# Substitutions in a minibinder against a bacterial DUF3024 domain-containing protein

The target, a bacterial DUF3024 domain-containing protein: MALSEFERKRVEKVMEAFMERRRPPAHVRDRLDFVWRLEGQSVSLYEVRPLMDDASRIVENPVFKATFVRKSGRWKLYWQRADLKWHGYDPHPELASLEDVLQVVEKDEYACFFG

The starting 78-residue minibinder: MRIIFKQEAKGENGEPLLLIVEQDDDDGDTIRYYSEKDGVKREISSDEALIILEQLYMKAQPPSDRNILEALIDVAKQ

The predicted pose of the binder on its target:
């Protein structure tokens, strides 16, 4: 089931604020940037870089995926491992808010998201 | 119904009240607004809730508290 209007608007406010403080300066963005998407009940963040040997090609590397559970109001946190599959993030598999998810991802205590 | 927001506020005459916002468990687009005063809970309109939400927004800190209030205000305006 998709997010409600309230849930979607809250996600948009949270992620827009995150992007404002975490995107690199504008003069860097052609070499490194971030994008986020909301698909169904999942928010995902990607690191965006041009290919080293062909700057016309853009690569999006997954950073995290967080899936909302309406029954509890909580978020399940995933990261992509070397097998290119989404795995639950064992130190914090579920968090109370998307803001909490972003704090965990930014801290990156075990170098899983940006490492 | 599930409580998605609950915060102390002030009414039209400055009296203390508790703003309560609830969302239906099955239909996430069904939102109801209440004020509670002296232990008595009363359903209020989205327009009445909006006045209170905007007052809370002007006082809100840190920025994360403003995100939920902005979303609530946007929904209440529709």
């Amino acid at each position: 089931m998709a997010l409600s209007e309230f849930e979607r608007k809250r996600v948009e406010k949270v992620m827009e604020a995150f992007m404002e403080r975490r995107r690199p300066p504008a003069h860097v963005r052609d070499r490194l940037d971030f994008v986020w998407r909301l698909e169904g009940q999942s928010v995902s963040l990607y690191e965006v870089r041009p290919l080293m040997d062909d700057a016309s090609r853009i690569v999006e590397n997954p950073v995290f995926k967080a899936t909302f559970v309406r029954k509890s109001g909580r978020w399940k946190l995933y990261w992509q491992r070397a097998d290119l599959k989404w795995h639950g993030y064992d130190p914090h598999p579920e968090l109370a808010s998307l803001e909490d998810v972003l704090q965990v991802v930014e801290k990156d205590e075990y170098a899983c998201f940006f490492g | 119904m599930r409580i998605i927001f609950k915060q102390e506020a002030k009414g039209e005459n400055g009296e203390p009240l508790l703003l309560i916002v609830e969302q239906d468990d099955d239909d996430g687009d069904t939102i109801r607004y209440y004020s509670e005063k002296d232990g008595v809970k009363r359903e209020i309109s989205s327009d009445e809730a909006l006045i209170i939400l905007e007052q809370l927004y002007m006082k809100a800190q840190p920025p994360s508290d403003r995100n939920i209030l902005e979303a609530l205000i946007d929904v209440a305006k529709q």

The site centres on a target helix bearing Glu5, Phe6, Lys9, Arg10 and Lys13. The binder lays its second helix along this face, while its strands and a loop reach Phe6 and nearby Ser4. All structures and binding outcomes here are computed, with no experimental measurements behind them. Each mutant is compared with the baseline, the best design so far.

Mutant 1. Binder aspartate 25 goes to glutamine, serine 64 to glutamate, asparagine 67 to threonine and valine 75 to isoleucine. The predicted verdict is a gain. Binder Gln25 hydrogen-bonds to the backbone of target Lys71, as Arg2 now does, whereas Asp25 only grazed target Arg70. Thr67 still rests on target Lys13 and Val14 and adds a hydrogen bond to Glu99. Binder Ile75 keeps valine's contacts, Glu64 finds no lasting partner, and Asp29 stops packing against target Ser4. The new hydrogen bonds may help, but no substitution is isolated. All four enter the baseline.

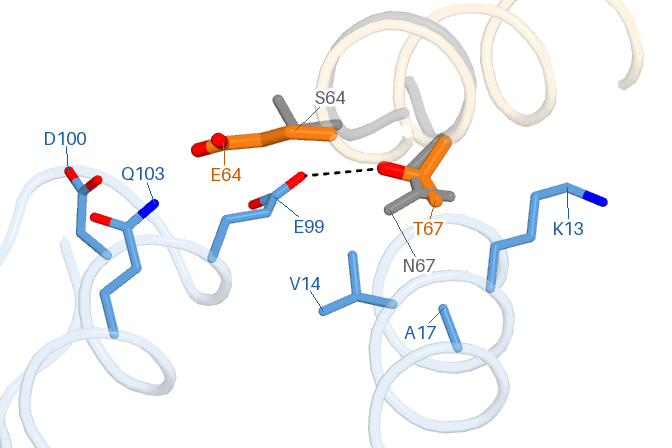
Binder asparagine 67 to threonine and serine 64 to glutamate near target Lys13, Val14 and Glu99, with old side chains gray, new ones orange and target residues blue. Here and below, any dashes link polar atoms that lie close in one sampled model; a bond that most other predictions lack is treated as absent in the text.

Mutant 2. When binder arginine 2 to glutamine, glutamate 70 to serine, alanine 71 to valine and leucine 72 to tyrosine are modeled together, the complex is greatly destabilized. No reliable binding arrangement emerges. These positions previously touched the target's Arg70–Lys71 backbone, Phe6, Lys9, Arg10 and Lys13, so the cause cannot be localized.

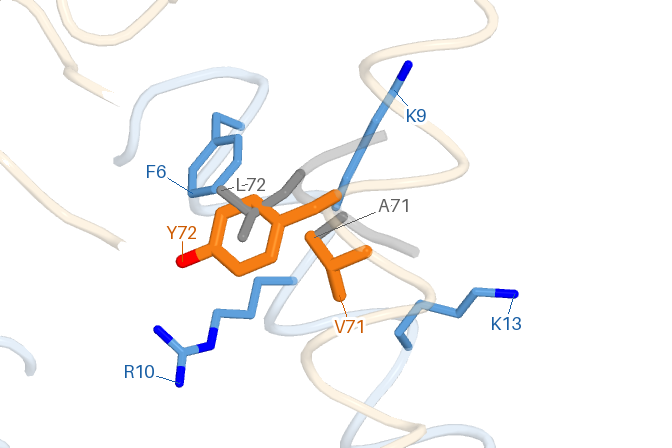
Binder alanine 71 to valine and leucine 72 to tyrosine beside target Phe6, Lys9, Arg10 and Lys13.

Mutant 3. The binder with glutamate 70 to glutamine is expected to bind less avidly than the baseline. Both side chains lie against target Lys13, so packing does not explain the loss. Glutamine is similar in size but neutral, suggesting that negative charge helps beside this lysine.

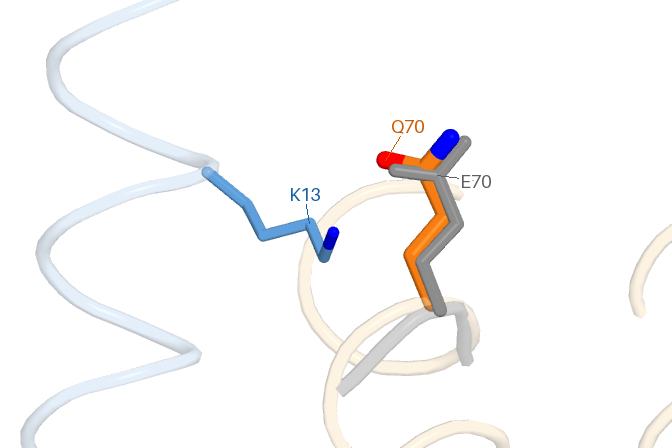
Binder glutamate 70 to glutamine beside target Lys13.

Mutant 4. Binder glutamate 70 to tyrosine is a predicted loss. Glutamate leaned on target Lys13, but the mutant's placement is uncertain. An aromatic ring can pair with lysine, yet here it apparently cannot replace the acid.

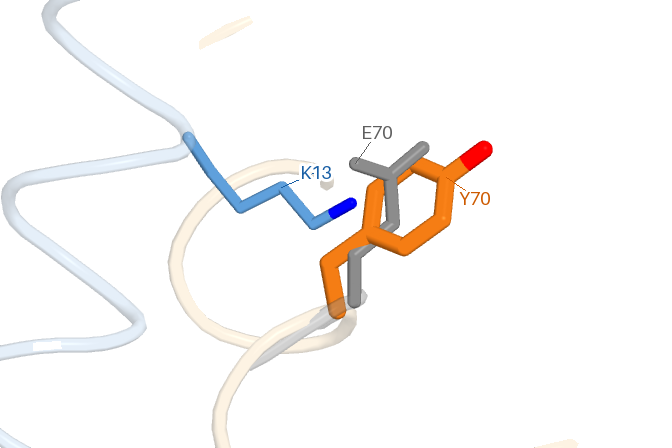
Binder glutamate 70 to tyrosine beside target Lys13.

Mutant 5. Modeling binder arginine 2 to glutamate strongly destabilizes the complex. Arg2 hydrogen-bonded to the backbone of target Arg70 and Lys71, and the mutant has no dependable position. Arginine can donate hydrogen bonds to backbone carbonyls and the shorter glutamate cannot, which may explain why an acid fares badly even near two basic residues.

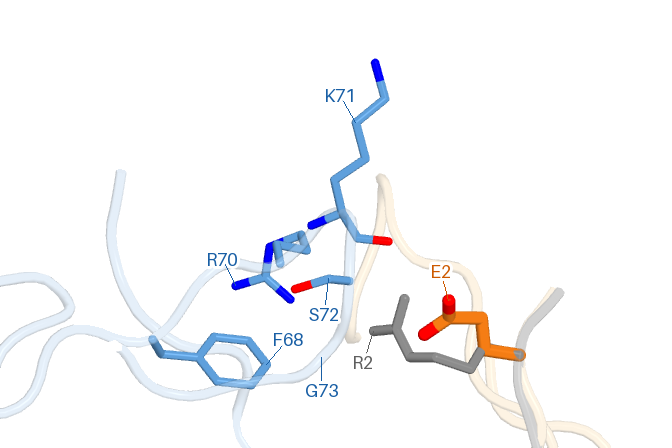
Binder arginine 2 to glutamate, overlaid on the earlier design's pose, near target Arg70 and Lys71.

Mutant 6. With leucine 72 to tryptophan and isoleucine 75 to valine, the binder is expected to bind far less avidly. Both original residues packed against target Phe6, and no clear docking survives. Valine served at 75 in the starting design, so crowding by tryptophan is the likelier, though unproven, cause.

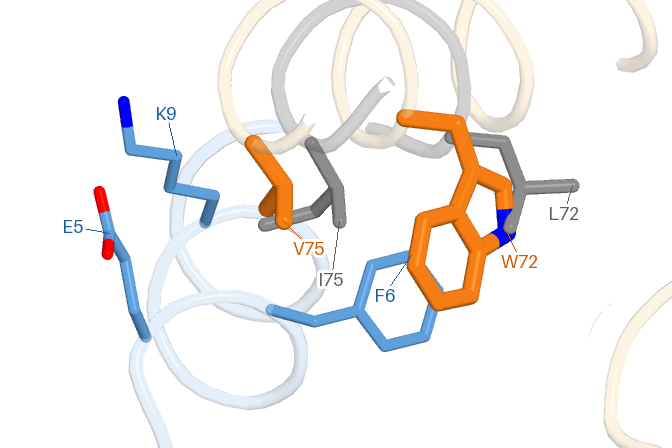
Binder leucine 72 to tryptophan and isoleucine 75 to valine around target Glu5, Phe6 and Lys9.

Mutant 7. Binder glutamate 64 to lysine, glutamate 70 to alanine, alanine 71 to isoleucine and aspartate 74 to asparagine give a large predicted loss. The model cannot place this mutant reliably. Three acids disappear near a basic target helix, including Asp74, which formed a salt bridge with target Lys13. Charge is a plausible cause, but isoleucine's bulk could also contribute.

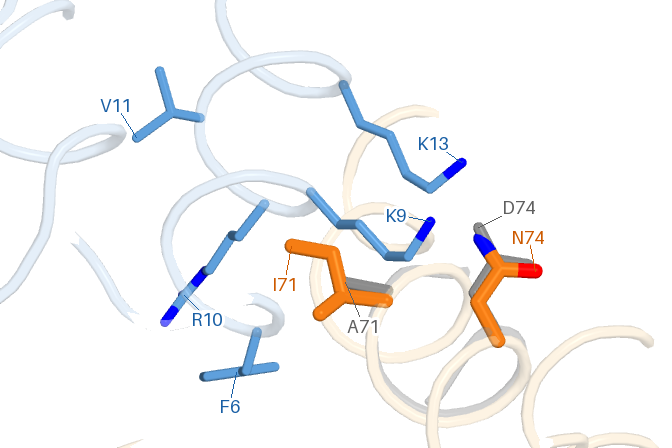
Binder alanine 71 to isoleucine and aspartate 74 to asparagine, overlaid on the earlier design's pose, near target Phe6, Lys9, Arg10 and Lys13.

Mutant 8. When binder arginine 2 to lysine, isoleucine 68 to threonine, glutamate 70 to leucine and alanine 71 to arginine are modeled, the complex is severely destabilized. Its geometry is unresolved. Binder Ile68 and Ala71 sat against target Phe6 and Arg10. Threonine offers less nonpolar surface there, and arginine brings bulk and like charge, though the other two substitutions may matter as much.

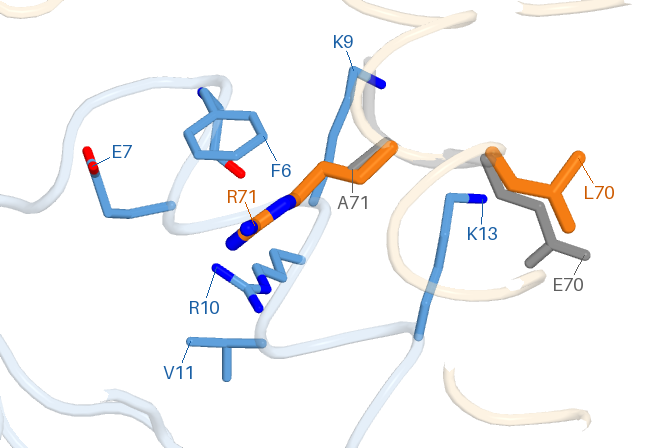
Binder alanine 71 to arginine and glutamate 70 to leucine, overlaid on the earlier design's pose, near target Phe6, Lys9, Arg10 and Lys13.

Mutant 9. The binder with aspartate 74 to glutamate is predicted to bind about as well as the baseline. The longer acid keeps the packing on target Lys9 and the salt bridge to Lys13, and now bridges to Lys9 too. Exposed salt bridges compete with water, which may limit the benefit. The baseline retains aspartate.

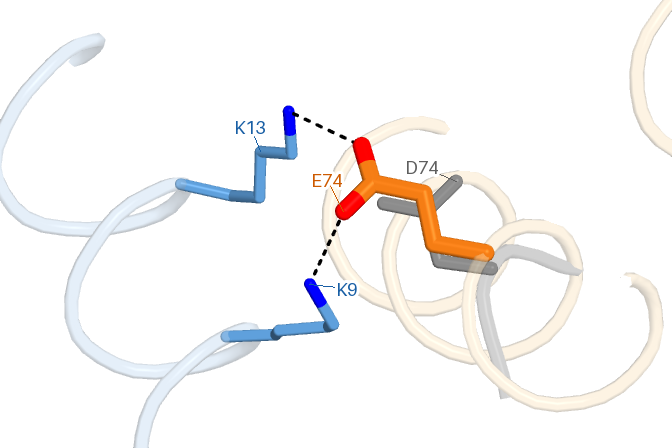
Binder aspartate 74 to glutamate beside target Lys9 and Lys13.

Mutant 10. For binder glutamate 70 to alanine with leucine 72 to phenylalanine, the computed verdict is a large loss. The originals touched target Lys13 and Phe6 respectively, and the mutant docks ambiguously. Every aromatic tried at 72 has accompanied a large loss, but always alongside other substitutions.

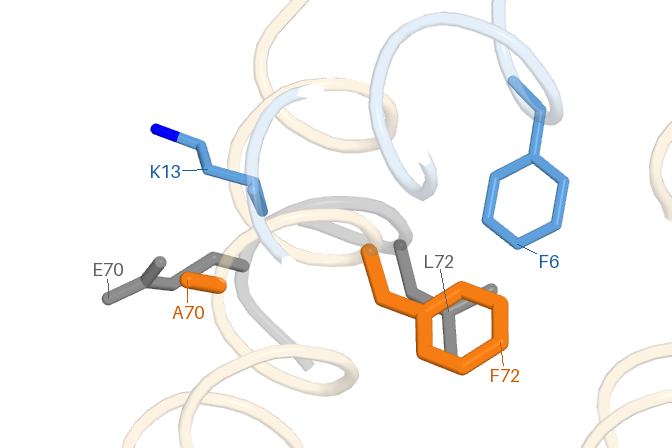
Binder glutamate 70 to alanine and leucine 72 to phenylalanine near target Phe6 and Lys13.

Mutant 11. Binder aspartate 29 to glutamine destabilizes the modeled complex and leaves its arrangement in doubt. Asp29 hydrogen-bonded to the backbone of target Glu5, at the start of the helix. Short acids suit the free backbone NH groups at helix starts, and glutamine may be a poorer match.

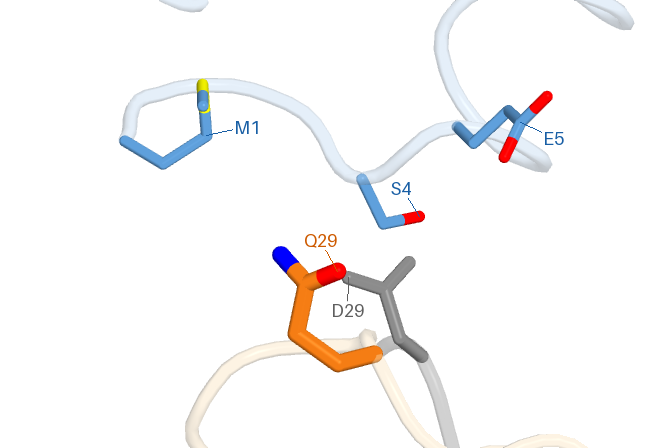
Binder aspartate 29 to glutamine near target Ser4 and Glu5.

Mutant 12. With isoleucine 4 to leucine and glutamate 64 to threonine, the binder is expected to bind less avidly. No trustworthy pose results. Binder Ile4 met target Phe6 from a strand, where its beta-branched shape may fit better than leucine. Glu64 had no stable contact, but its removal cannot be ruled out as a cause.

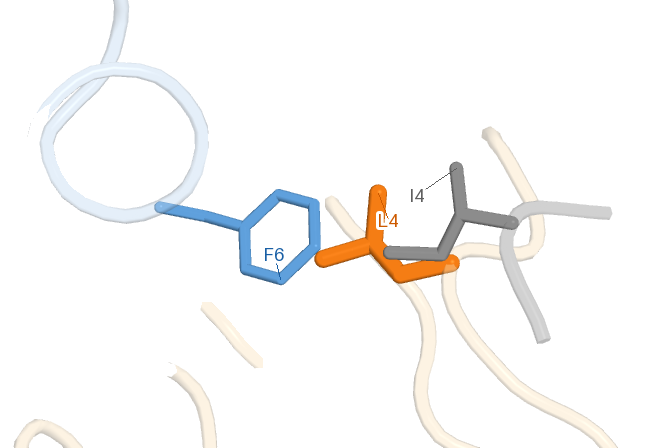
Binder isoleucine 4 to leucine beside target Phe6.

Mutant 13. Binder isoleucine 75 to arginine is a large predicted loss. Isoleucine covered target Phe6 and packed against Glu5 and Lys9, while the mutant finds no convincing placement. The position probably needs a nonpolar side chain more than a possible charge pair with target Glu5.

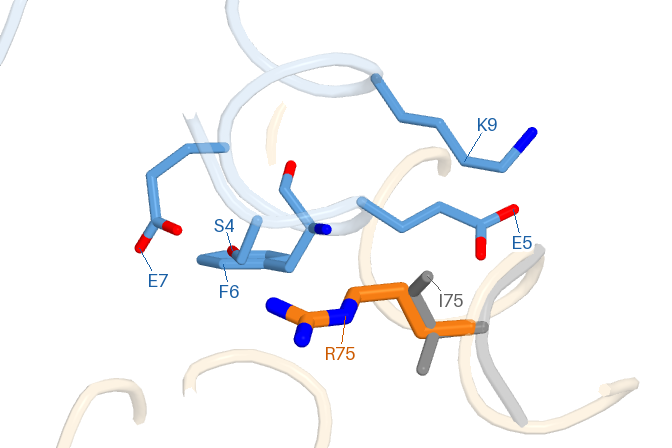
Binder isoleucine 75 to arginine, overlaid on the earlier design's pose, near target Glu5, Phe6 and Lys9.

Mutant 14. When binder glutamate 70 to isoleucine and isoleucine 75 to valine are modeled, the complex is destabilized. Its contacts cannot be read reliably. The pair removes the acid beside target Lys13 and trims the side chain over Phe6, and either could contribute.

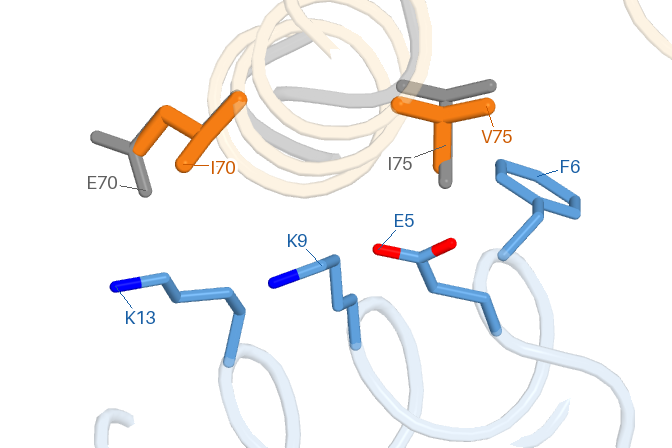
Binder glutamate 70 to isoleucine and isoleucine 75 to valine near target Phe6, Lys9 and Lys13.

Mutant 15. The binder with alanine 71 to valine is predicted to bind more avidly and becomes the baseline. Valine keeps alanine's contacts with target Phe6, Lys9 and Arg10 and also reaches Lys13, probably filling spare room. Elsewhere, binder Arg2, Asp26 and Asp29 gain contacts with target Gly73, Arg70 and Ser4 respectively. Binder Thr67, Ile68 and Asp74 lose their respective contacts with target Val14, Arg10 and Lys13. Mutant 2 also carried this valine, so its loss likely involved the accompanying substitutions.

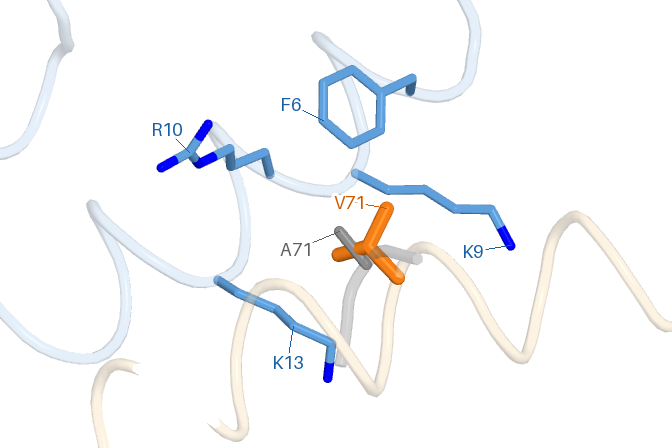
Binder alanine 71 to valine among target Phe6, Lys9, Arg10 and Lys13.

Mutant 16. Binder glutamine 7 to glycine with aspartate 74 to glutamate gives a large predicted gain, and both are kept. Glu74 bridges target Lys9 and Lys13, where this baseline's aspartate reached only Lys9. Binder Glu64 now forms a salt bridge with target Arg10, although it also lies against like-charged Glu99. Position 7 has no persistent target contact before or after, so contacts reveal no role for glycine. Glu74 alone was neutral on an earlier baseline, and the credit here cannot be divided.

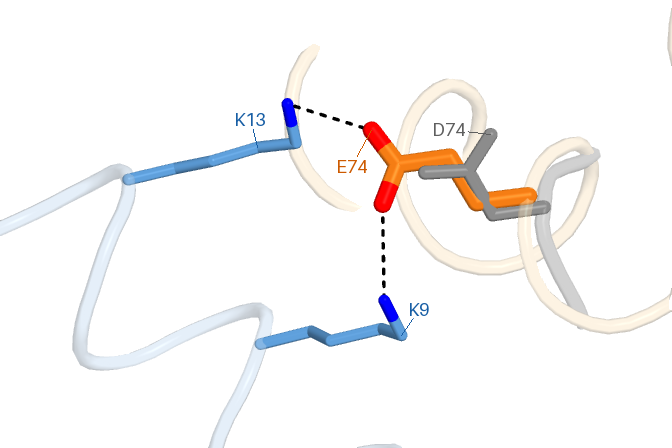
Binder aspartate 74 to glutamate near target Lys9 and Lys13.

The best design is mutant 16, with a confidently modeled interface and far better predicted binding than the start: MRIIFKGEAKGENGEPLLLIVEQDQDDGDTIRYYSEKDGVKREISSDEALIILEQLYMKAQPPEDRTILEVLIEIAKQ

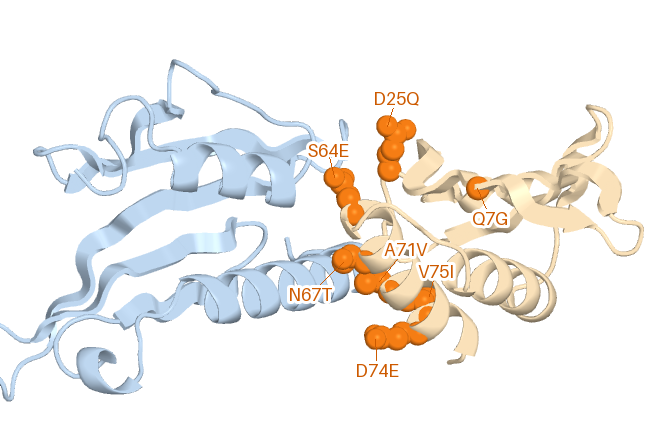
The final complex, with the target pale blue, the binder pale orange and side chains differing from the start as orange spheres.

The predictions favor aliphatic side chains around target Phe6, supplied by binder Ile4, Ile68, Val71, Leu72 and Ile75. Valine improves on alanine at 71, while arginine at 75 is strongly disfavored. Aromatics at 72 and larger residues at 71 also look risky, though they were tested only in combinations.

Around that core, the models favor glutamates at binder positions 64, 70 and 74, which end up salt-bridged to target Arg10, Lys13 and Lys9. The evidence is clearest at 70, where both single neutral replacements lose ground.

At the edges, the predictions favor hydrogen bonds to the target's backbone: binder Arg2 and Gln25 at the Arg70–Lys71 loop, and Asp29 at Glu5. They argue against an acid at 2 or glutamine at 29, even though neighboring charges might suggest both.